Biochemist: The site on holo-[acyl-carrier-protein] synthase from Proteocatella mixes greasy and polar groups across strands and loops. A binder has to cover the former without stranding the latter away from water. Here are the chains.

Target: MAVFGVGTDIIEIERISDILSRGDRFLDRVLTANEREYLRERGMKHESVASMWCAKEAVAKALGTGIRGFEMKDIEIIHDDLGKPAVLLHSGASETAERLGAGSILLSISHCRQYAVAMCVIEKREGAL

Starting 73-residue minibinder: GKEEEKKAFEAMFQKMLEAAALAFRLIRRSPELSDAEKSRFYLHLLSFLADFMDIYEENFGDGDFSFFFFDFN

Co-folded model of the target and the binder:
């Protein structure tokens, strides 16, 4: 099994709080409808918004293309019944991953009161070796 | 309190150290990565961990990082 890419991000939660205080533009541009509903059900906590953004940033960095040909909402963070995060790629992000031979996305997310962090490892797609 | 914040940060950092250790192993054992590609990924991970240590020192500054370190080889 080969590594396709690695991405990480750390953000101060207060930066997210400041952005959200200026209106809904961030939420509209960054989050899918499913992500917004997930967060709304849990009180739209700023640490959870920051964690989700941090995860998207880490995945984007691991794809290695920067923000070319897709948007942050094309990288969707989902959670299973136990709360474990996983990644769904849509539209331009999915197309980029397929073209470049990116496979499974391994994601770790955490936060404390002041910071959210994420680390992502993307494996090469089997058969693309 | 500040002690609770310190403990929460330390737990977050420990989780990221464990993830980084796994990532180091996967990179090292990736047969199709060149030495240059491996080095680039290693430096990215090390830079990430260094950012953690800088933040920890700035906010909690007691100088005891011994419980955060482990072998990255």
């Amino acid at each position: 099994m080969a590594v396709f890419g690695v991405g990480t991000d750390i953000i101060e939660i207060e930066r997210i709080s400041d952005i959200l205080s200026r209106g809904d533009r961030f939420l509209d541009r960054v989050l899918t409808a499913n992500e917004r509903e997930y967060l709304r059900e849990r009180g739209m906590k700023h640490e959870s918004v920051a964690s989700m953004w941090c995860a998207k940033e880490a995945v984007a960095k691991a794809l290695g293309t920067g923000i070319r040909g897709f948007e942050m909402k094309d990288i969707e963070i989902i959670h299973d019944d136990l709360g474990k995060p996983a990644v769904l790629l849509h539209s331009g992000a999915s197309e980029t991953a397929e073209r470049l031979g990116a496979g499974s996305i391994l994601l770790s997310i955490s936060h404390c009161r002041q910071y959210a962090v994420a680390m992502c490892v993307i494996e090469k797609r089997e058969g693309a070796l | 309190g500040k002690e609770e914040e310190k403990k929460a940060f330390e737990a977050m950092f420990q989780k990221m150290l464990e993830a980084a250790a796994l990532a180091f192993r996967l990179i090292r054992r990736s047969p199709e990565l060149s030495d240059a590609e491996k080095s680039r990924f290693y430096l990215h991970l090390l830079s990430f961990l260094a950012d953690f240590m800088d933040i920890y020192e700035e906010n909690f500054g007691d100088g005891d990082f011994s419980f955060f370190f482990f072998d990255f080889n």

Structural biologist: All the structures and binding effects here are computed, not measured. The binder meets the site mainly through two helices and the loop between them. Each trial makes a mutation in the binder and compares it with the current lead, initially the starting design.

Biochemist: In your opinion, does L45→P push predicted affinity up or down?

Structural biologist: Down. Leucine in helix 2 rests against target V6 and M119, which proline only grazes. Binder H44 also loses its hydrogen bond to the backbone of target T8. Proline lacks the amide hydrogen a helix needs, so local distortion may outweigh the packing that binder F41 and F48 gain.

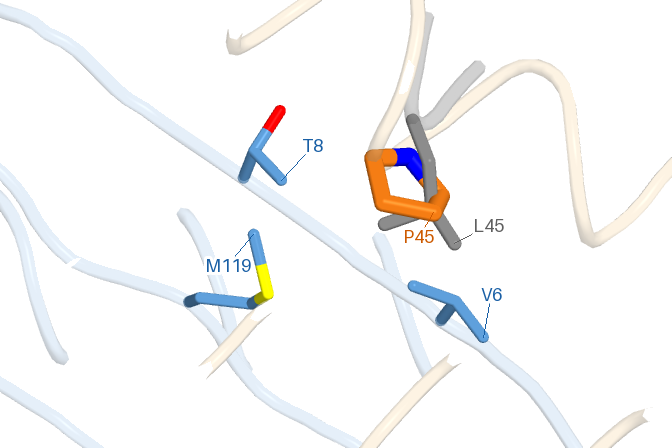
L45→P beside target V6, T8 and M119, with the old side chain gray, the new one orange and target residues blue. In every panel, a dashed line is a polar contact in that particular model; some don't hold up in repeat predictions, and the text doesn't count them.

Biochemist: Does A23→G retain, exceed or fall short of the current lead's predicted binding?

Structural biologist: It falls short. This helix 1 alanine only brushes target V121, and glycine makes similarly faint contact with V121 and M119. Binder A20, however, loses its packing against target M119. Glycine's flexibility may loosen this stretch of helix.

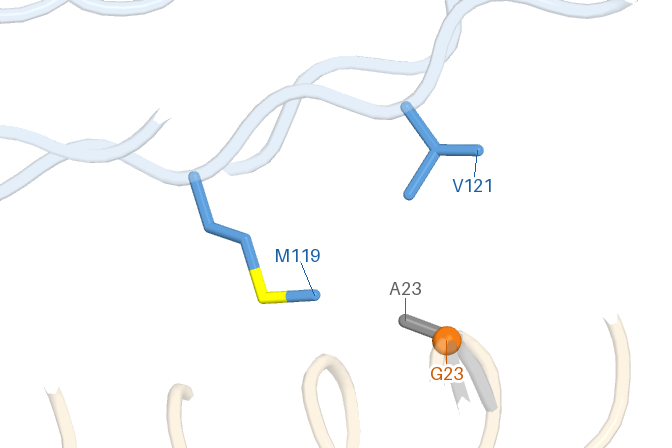
A23→G near target M119 and V121.

Biochemist: Is F41→L expected to improve binding?

Structural biologist: No, it is predicted to make it worse. The helix 2 phenylalanine spreads over target V3, G5 and V6, while leucine keeps only V6. Glycine leaves the strand surface open, and a broad ring probably covers it better than a branched chain.

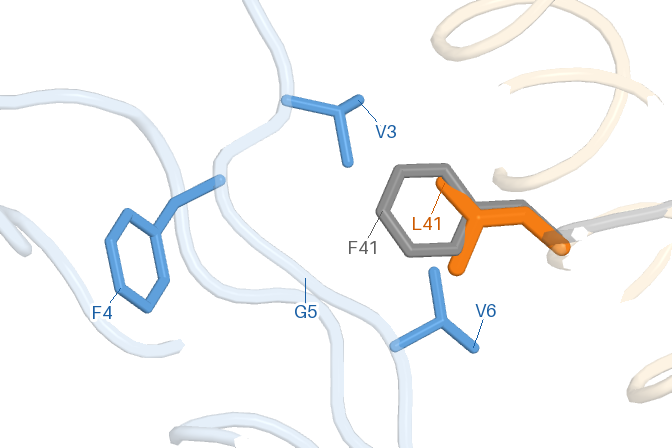
F41→L beside target V3, F4, G5 and V6.

Biochemist: Would the binder be predicted to bind better or worse after E5→I?

Structural biologist: Worse. This glutamate, early in helix 1, lies against target R113 and forms a salt bridge with it. Isoleucine preserves the packing but cannot pair with the charge, which likely explains the loss.

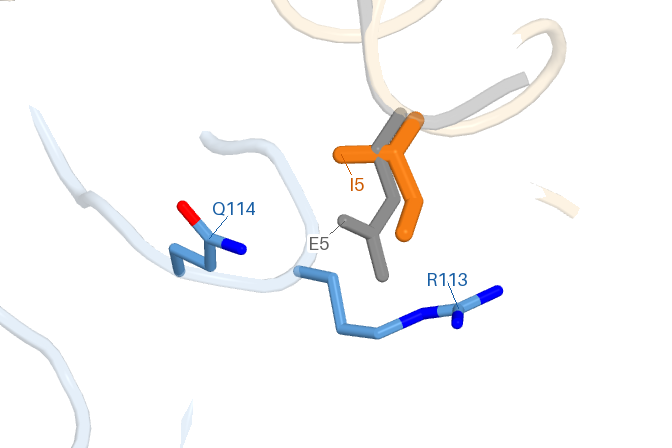
E5→I near target R113 and Q114.

Biochemist: Which way does S30→M move the predicted affinity?

Structural biologist: Far down. Serine, in the connecting loop, hydrogen-bonds to the backbone of target V3. With methionine, the modelled complex is too uncertain to read contacts from. Losing the hydroxyl or adding bulk could each be responsible.

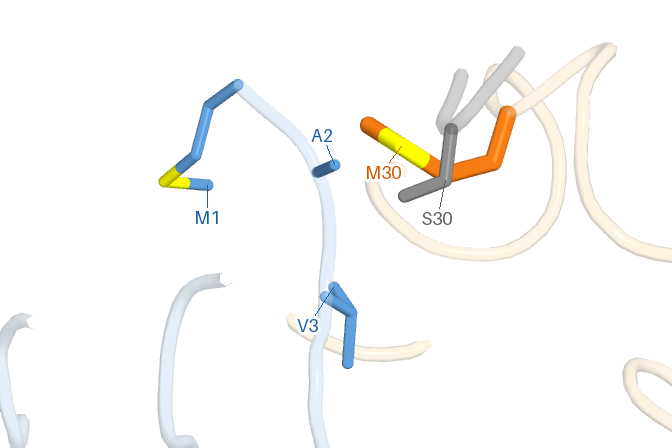
S30→M near target M1, A2 and V3.

Biochemist: Does A8→E match, exceed or fall short of the current lead in predicted binding?

Structural biologist: It exceeds it by a wide margin and becomes the current lead. Alanine in helix 1 scarcely reaches target C112. Glutamate lies along target R113, forms a salt bridge with it and hydrogen-bonds to its backbone. Binder E4 gains a salt bridge to that arginine too. An acid seems well suited here because it can engage both the charge and the main chain.

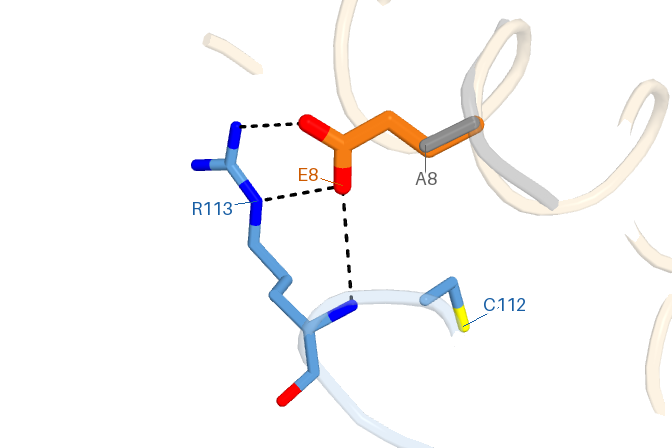
A8→E beside target C112 and R113.

Biochemist: Does S30→N improve predicted binding?

Structural biologist: No, it makes it much worse. In the current lead, serine nestles against target A2 while bonding to the V3 backbone. The asparagine variant has no reliable placement. Since asparagine can also form hydrogen bonds, polarity alone seems insufficient, and size or geometry probably matters.

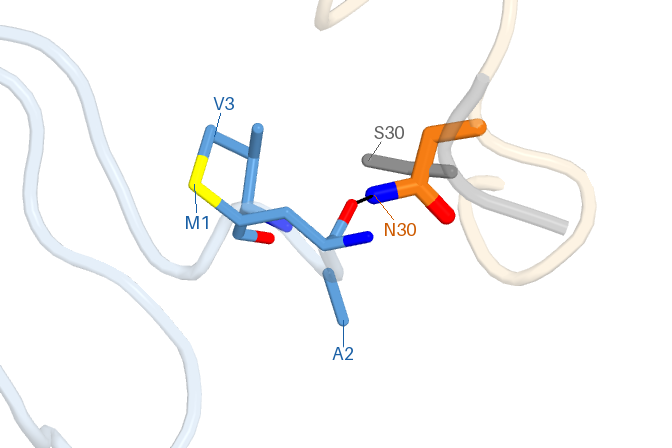
S30→N near target M1, A2 and V3.

Biochemist: Is binding expected to be better or worse after E5→F?

Structural biologist: Worse. Glutamate here pairs with target R113 and now also hydrogen-bonds to Q114. Phenylalanine gives those up to lie against target C112, Q114 and Y115. As with isoleucine, nonpolar contact apparently does not repay the lost polar interactions.

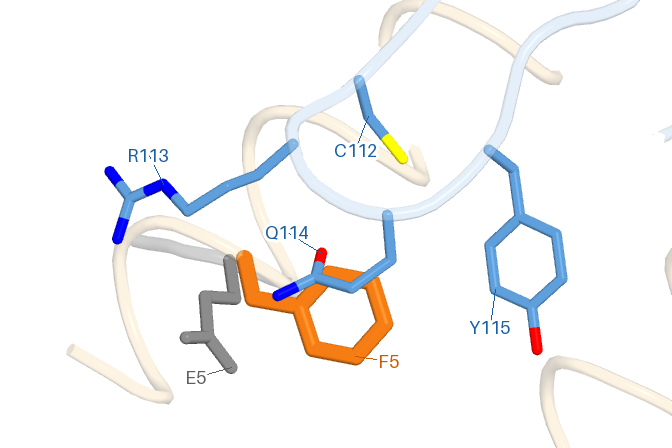
E5→F among target C112, R113, Q114 and Y115.

Biochemist: What's your view of L33→Y: predicted affinity up or down?

Structural biologist: Sharply down. The loop leucine only skims target V3 and K124. Tyrosine packs against V3 and hydrogen-bonds to the backbone of target V3 and F4, but binder S30 loses target A2 and binder A19 loses target M119. Accommodating the ring may shift the binder, so that new bonds come at the expense of the existing fit.

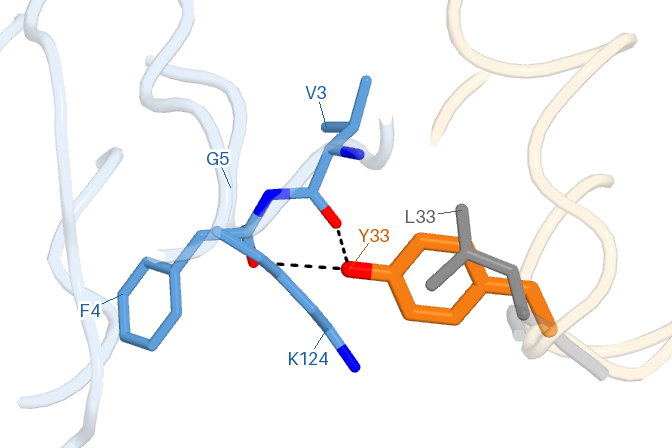
L33→Y near target V3, F4, G5 and K124.

Biochemist: Is S30→W predicted to retain, exceed or fall short of the current lead's binding?

Structural biologist: It falls far short. Serine's fit against target A2 and V3 gives way to a complex that cannot be modelled with confidence. Methionine, asparagine and tryptophan differ in chemistry, but all are larger than serine, which suggests a cramped position.

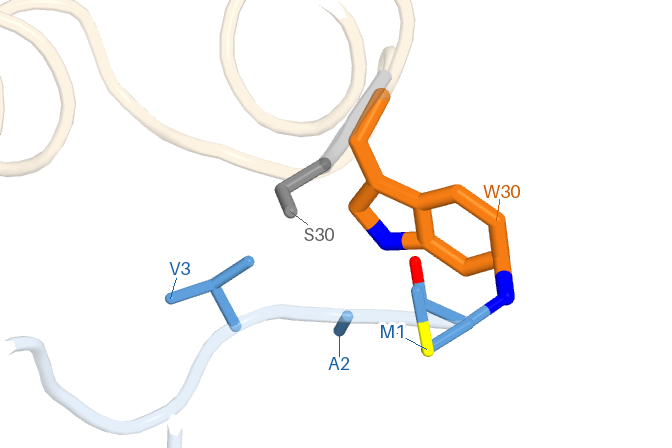
S30→W near target M1, A2 and V3.

Biochemist: Should we expect E8→R to improve binding?

Structural biologist: No, the prediction is much worse. Arginine rests against target C112 and forfeits all of glutamate's interactions with target R113. Binder E4 loses its salt bridge as well, and A19 its contact with target M119. A new bridge from binder E32 to target K124 does not compensate. The reversal supports a preference for negative charge beside R113.

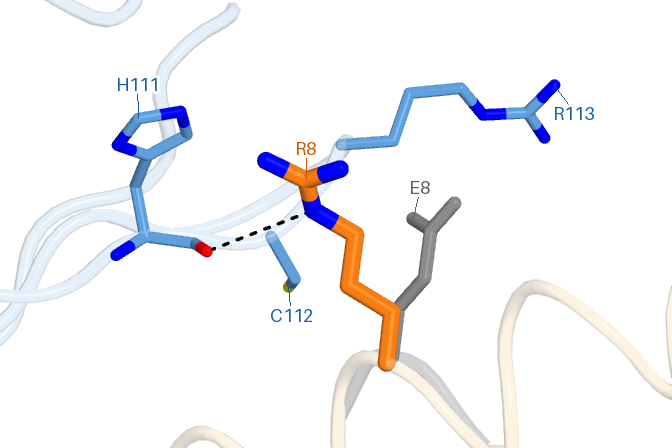
E8→R beside target H111, C112 and R113.

Biochemist: Better or worse predicted binding after A23→K?

Structural biologist: Much worse. Alanine lightly touches target M119 and V121, and the lysine variant yields no trustworthy arrangement. A long, charged chain probably fits poorly against that greasy patch. Considering glycine too, alanine may be small enough to fit while still supporting the helix.

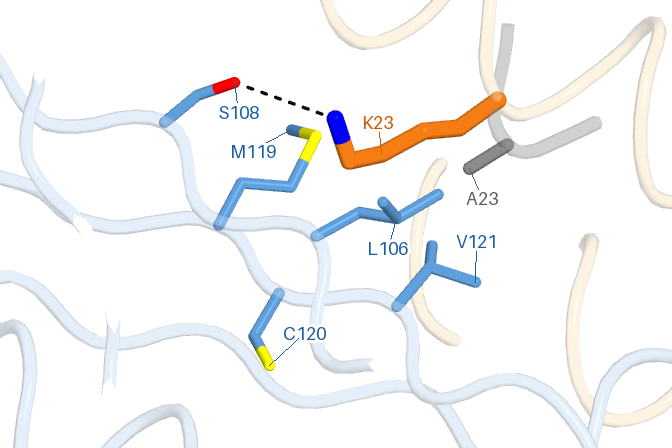
A23→K near target L106, S108, M119 and V121.

Biochemist: Would you say F60→R raises or lowers predicted affinity?

Structural biologist: It lowers it greatly. Neither residue at this helix 2 position touches the target consistently, so direct contacts don't explain the result. Elsewhere, binder E4 loses its salt bridge to target R113 and E8 its bond to that residue's backbone, although E32 and F48 gain contacts. The effect may travel through the binder's own fold.

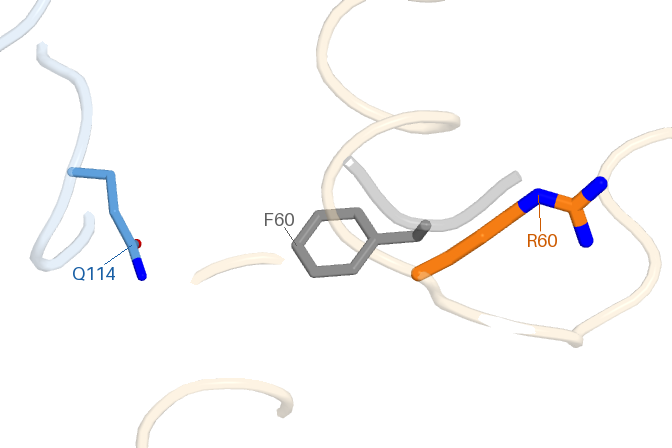
F60→R with target Q114.

Biochemist: Does H44→I keep, exceed or fall short of the current lead's computed binding?

Structural biologist: It exceeds it and becomes the current lead, carrying E8 along. Histidine in helix 2 packs against target T8 and hydrogen-bonds to its side chain and backbone. Isoleucine merely brushes target V6 and T8, so the contacts don't account for the gain. Perhaps those bonds do not repay the cost of taking histidine out of water.

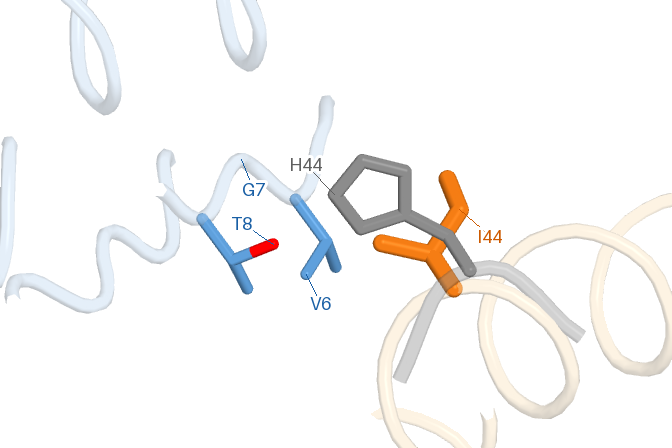
H44→I beside target V6, G7 and T8.

Biochemist: Does R29→L improve binding in the predictions?

Structural biologist: No, it's roughly neutral, and the current lead keeps arginine. At the end of helix 1, either side chain makes only glancing contact with target M1. The charge seems to matter little at this peripheral spot.

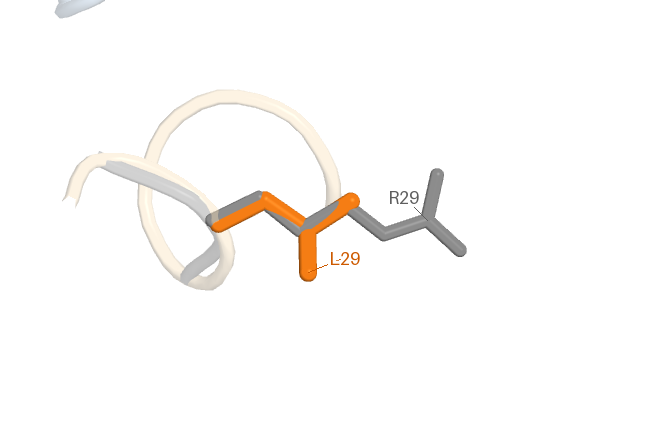
R29→L, with no target residue close enough to be drawn.

Biochemist: Would the modelled binder hold on better or worse after A20→G?

Structural biologist: Neither, it should be similar, so alanine stays. Glycine weakens the contact from helix 1 to target M119, and binder A19 loses its own, while binder E32 picks up target A2. This methyl group appears dispensable, unlike the one at position 23.

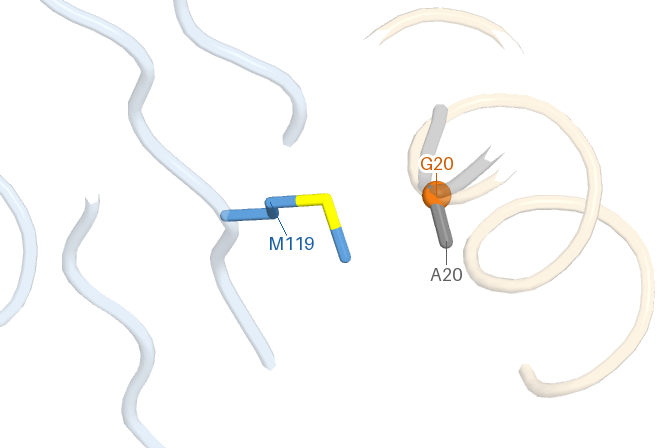
A20→G beside target M119.

Biochemist: How do you read F48→K: up or down in predicted affinity?

Structural biologist: Far down. The helix 2 ring covers target T8, I10 and M119. Lysine keeps only T8 and brings its positive charge near target K61. Binder M16 also loses target S108, though binder K15 gains target S110. Lost hydrophobic cover and charge repulsion probably both contribute.

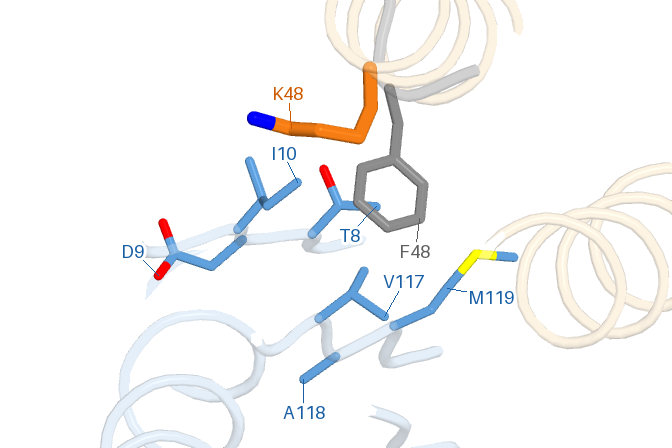
F48→K among target T8, I10, V117 and M119.

Biochemist: Does F52→M retain, exceed or fall short of the current lead's expected binding?

Structural biologist: It exceeds it and takes over as the current lead. Phenylalanine in helix 2 contacts target I10 and V117. Methionine keeps only V117, but binder F48 now reaches that valine too. A slimmer, flexible chain may let the neighbouring ring settle while keeping the patch nonpolar.

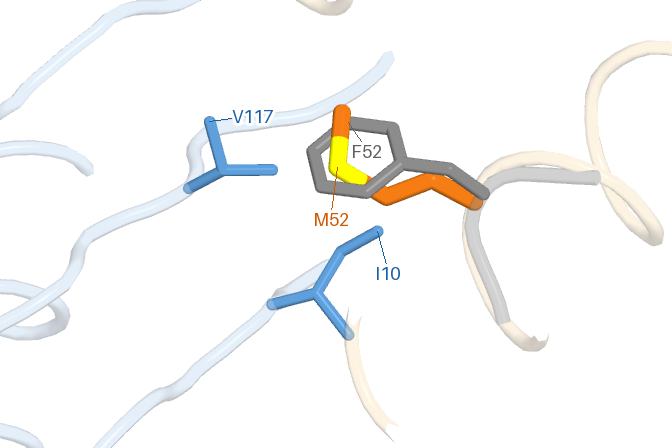
F52→M beside target I10 and V117.

Biochemist: Which design is best overall?

Structural biologist: The one combining A8→E, H44→I and F52→M. Its interface is modelled with confidence, and it is predicted to bind far better than the start.

Final binder: GKEEEKKEFEAMFQKMLEAAALAFRLIRRSPELSDAEKSRFYLILLSFLADMMDIYEENFGDGDFSFFFFDFN

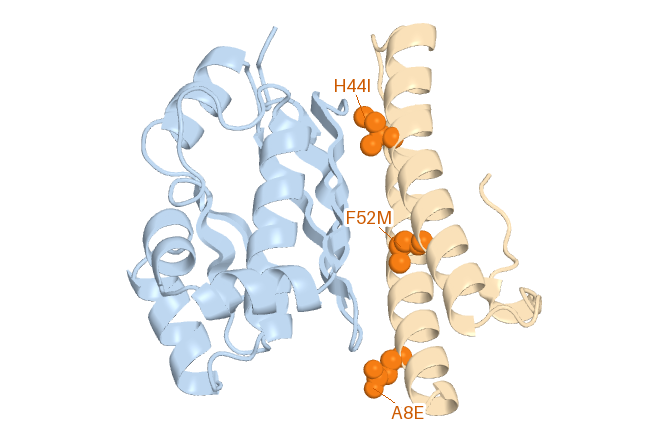
The whole final complex, with the target pale blue, the binder pale orange and side chains that differ from the start as orange spheres.

Biochemist: So what does this target want from a binder?

Structural biologist: The predictions favor nonpolar cover over the strands, with polar anchors at the edges. In helix 2, they prefer phenylalanine at 41 over target V3, G5 and V6, leucine at 45 over V6 and M119, and phenylalanine at 48 over T8, I10, V117 and M119. Isoleucine is preferred to histidine at binder position 44, and methionine to phenylalanine at 52. Binder F9, M12, M16, I27 and I55 add packing, and K15 bonds to the backbone of target I109, though no trial varies them.

Beside target R113, the predictions favor glutamate at binder position 8, the largest gain, and also at 5, even though E5 only packs against that arginine in the final model. They favor keeping binder A23 and S30 small, with the serine bonded to the backbone of target V3.

They disfavor positive charge at binder positions 8, 23, 48 and 60, hydrophobic replacements at 5, glycine at 23, proline at 45, larger side chains at 30 and tyrosine at 33. An added hydrogen bond is no guarantee of better predicted binding, so judge each by what happens to the fit around it.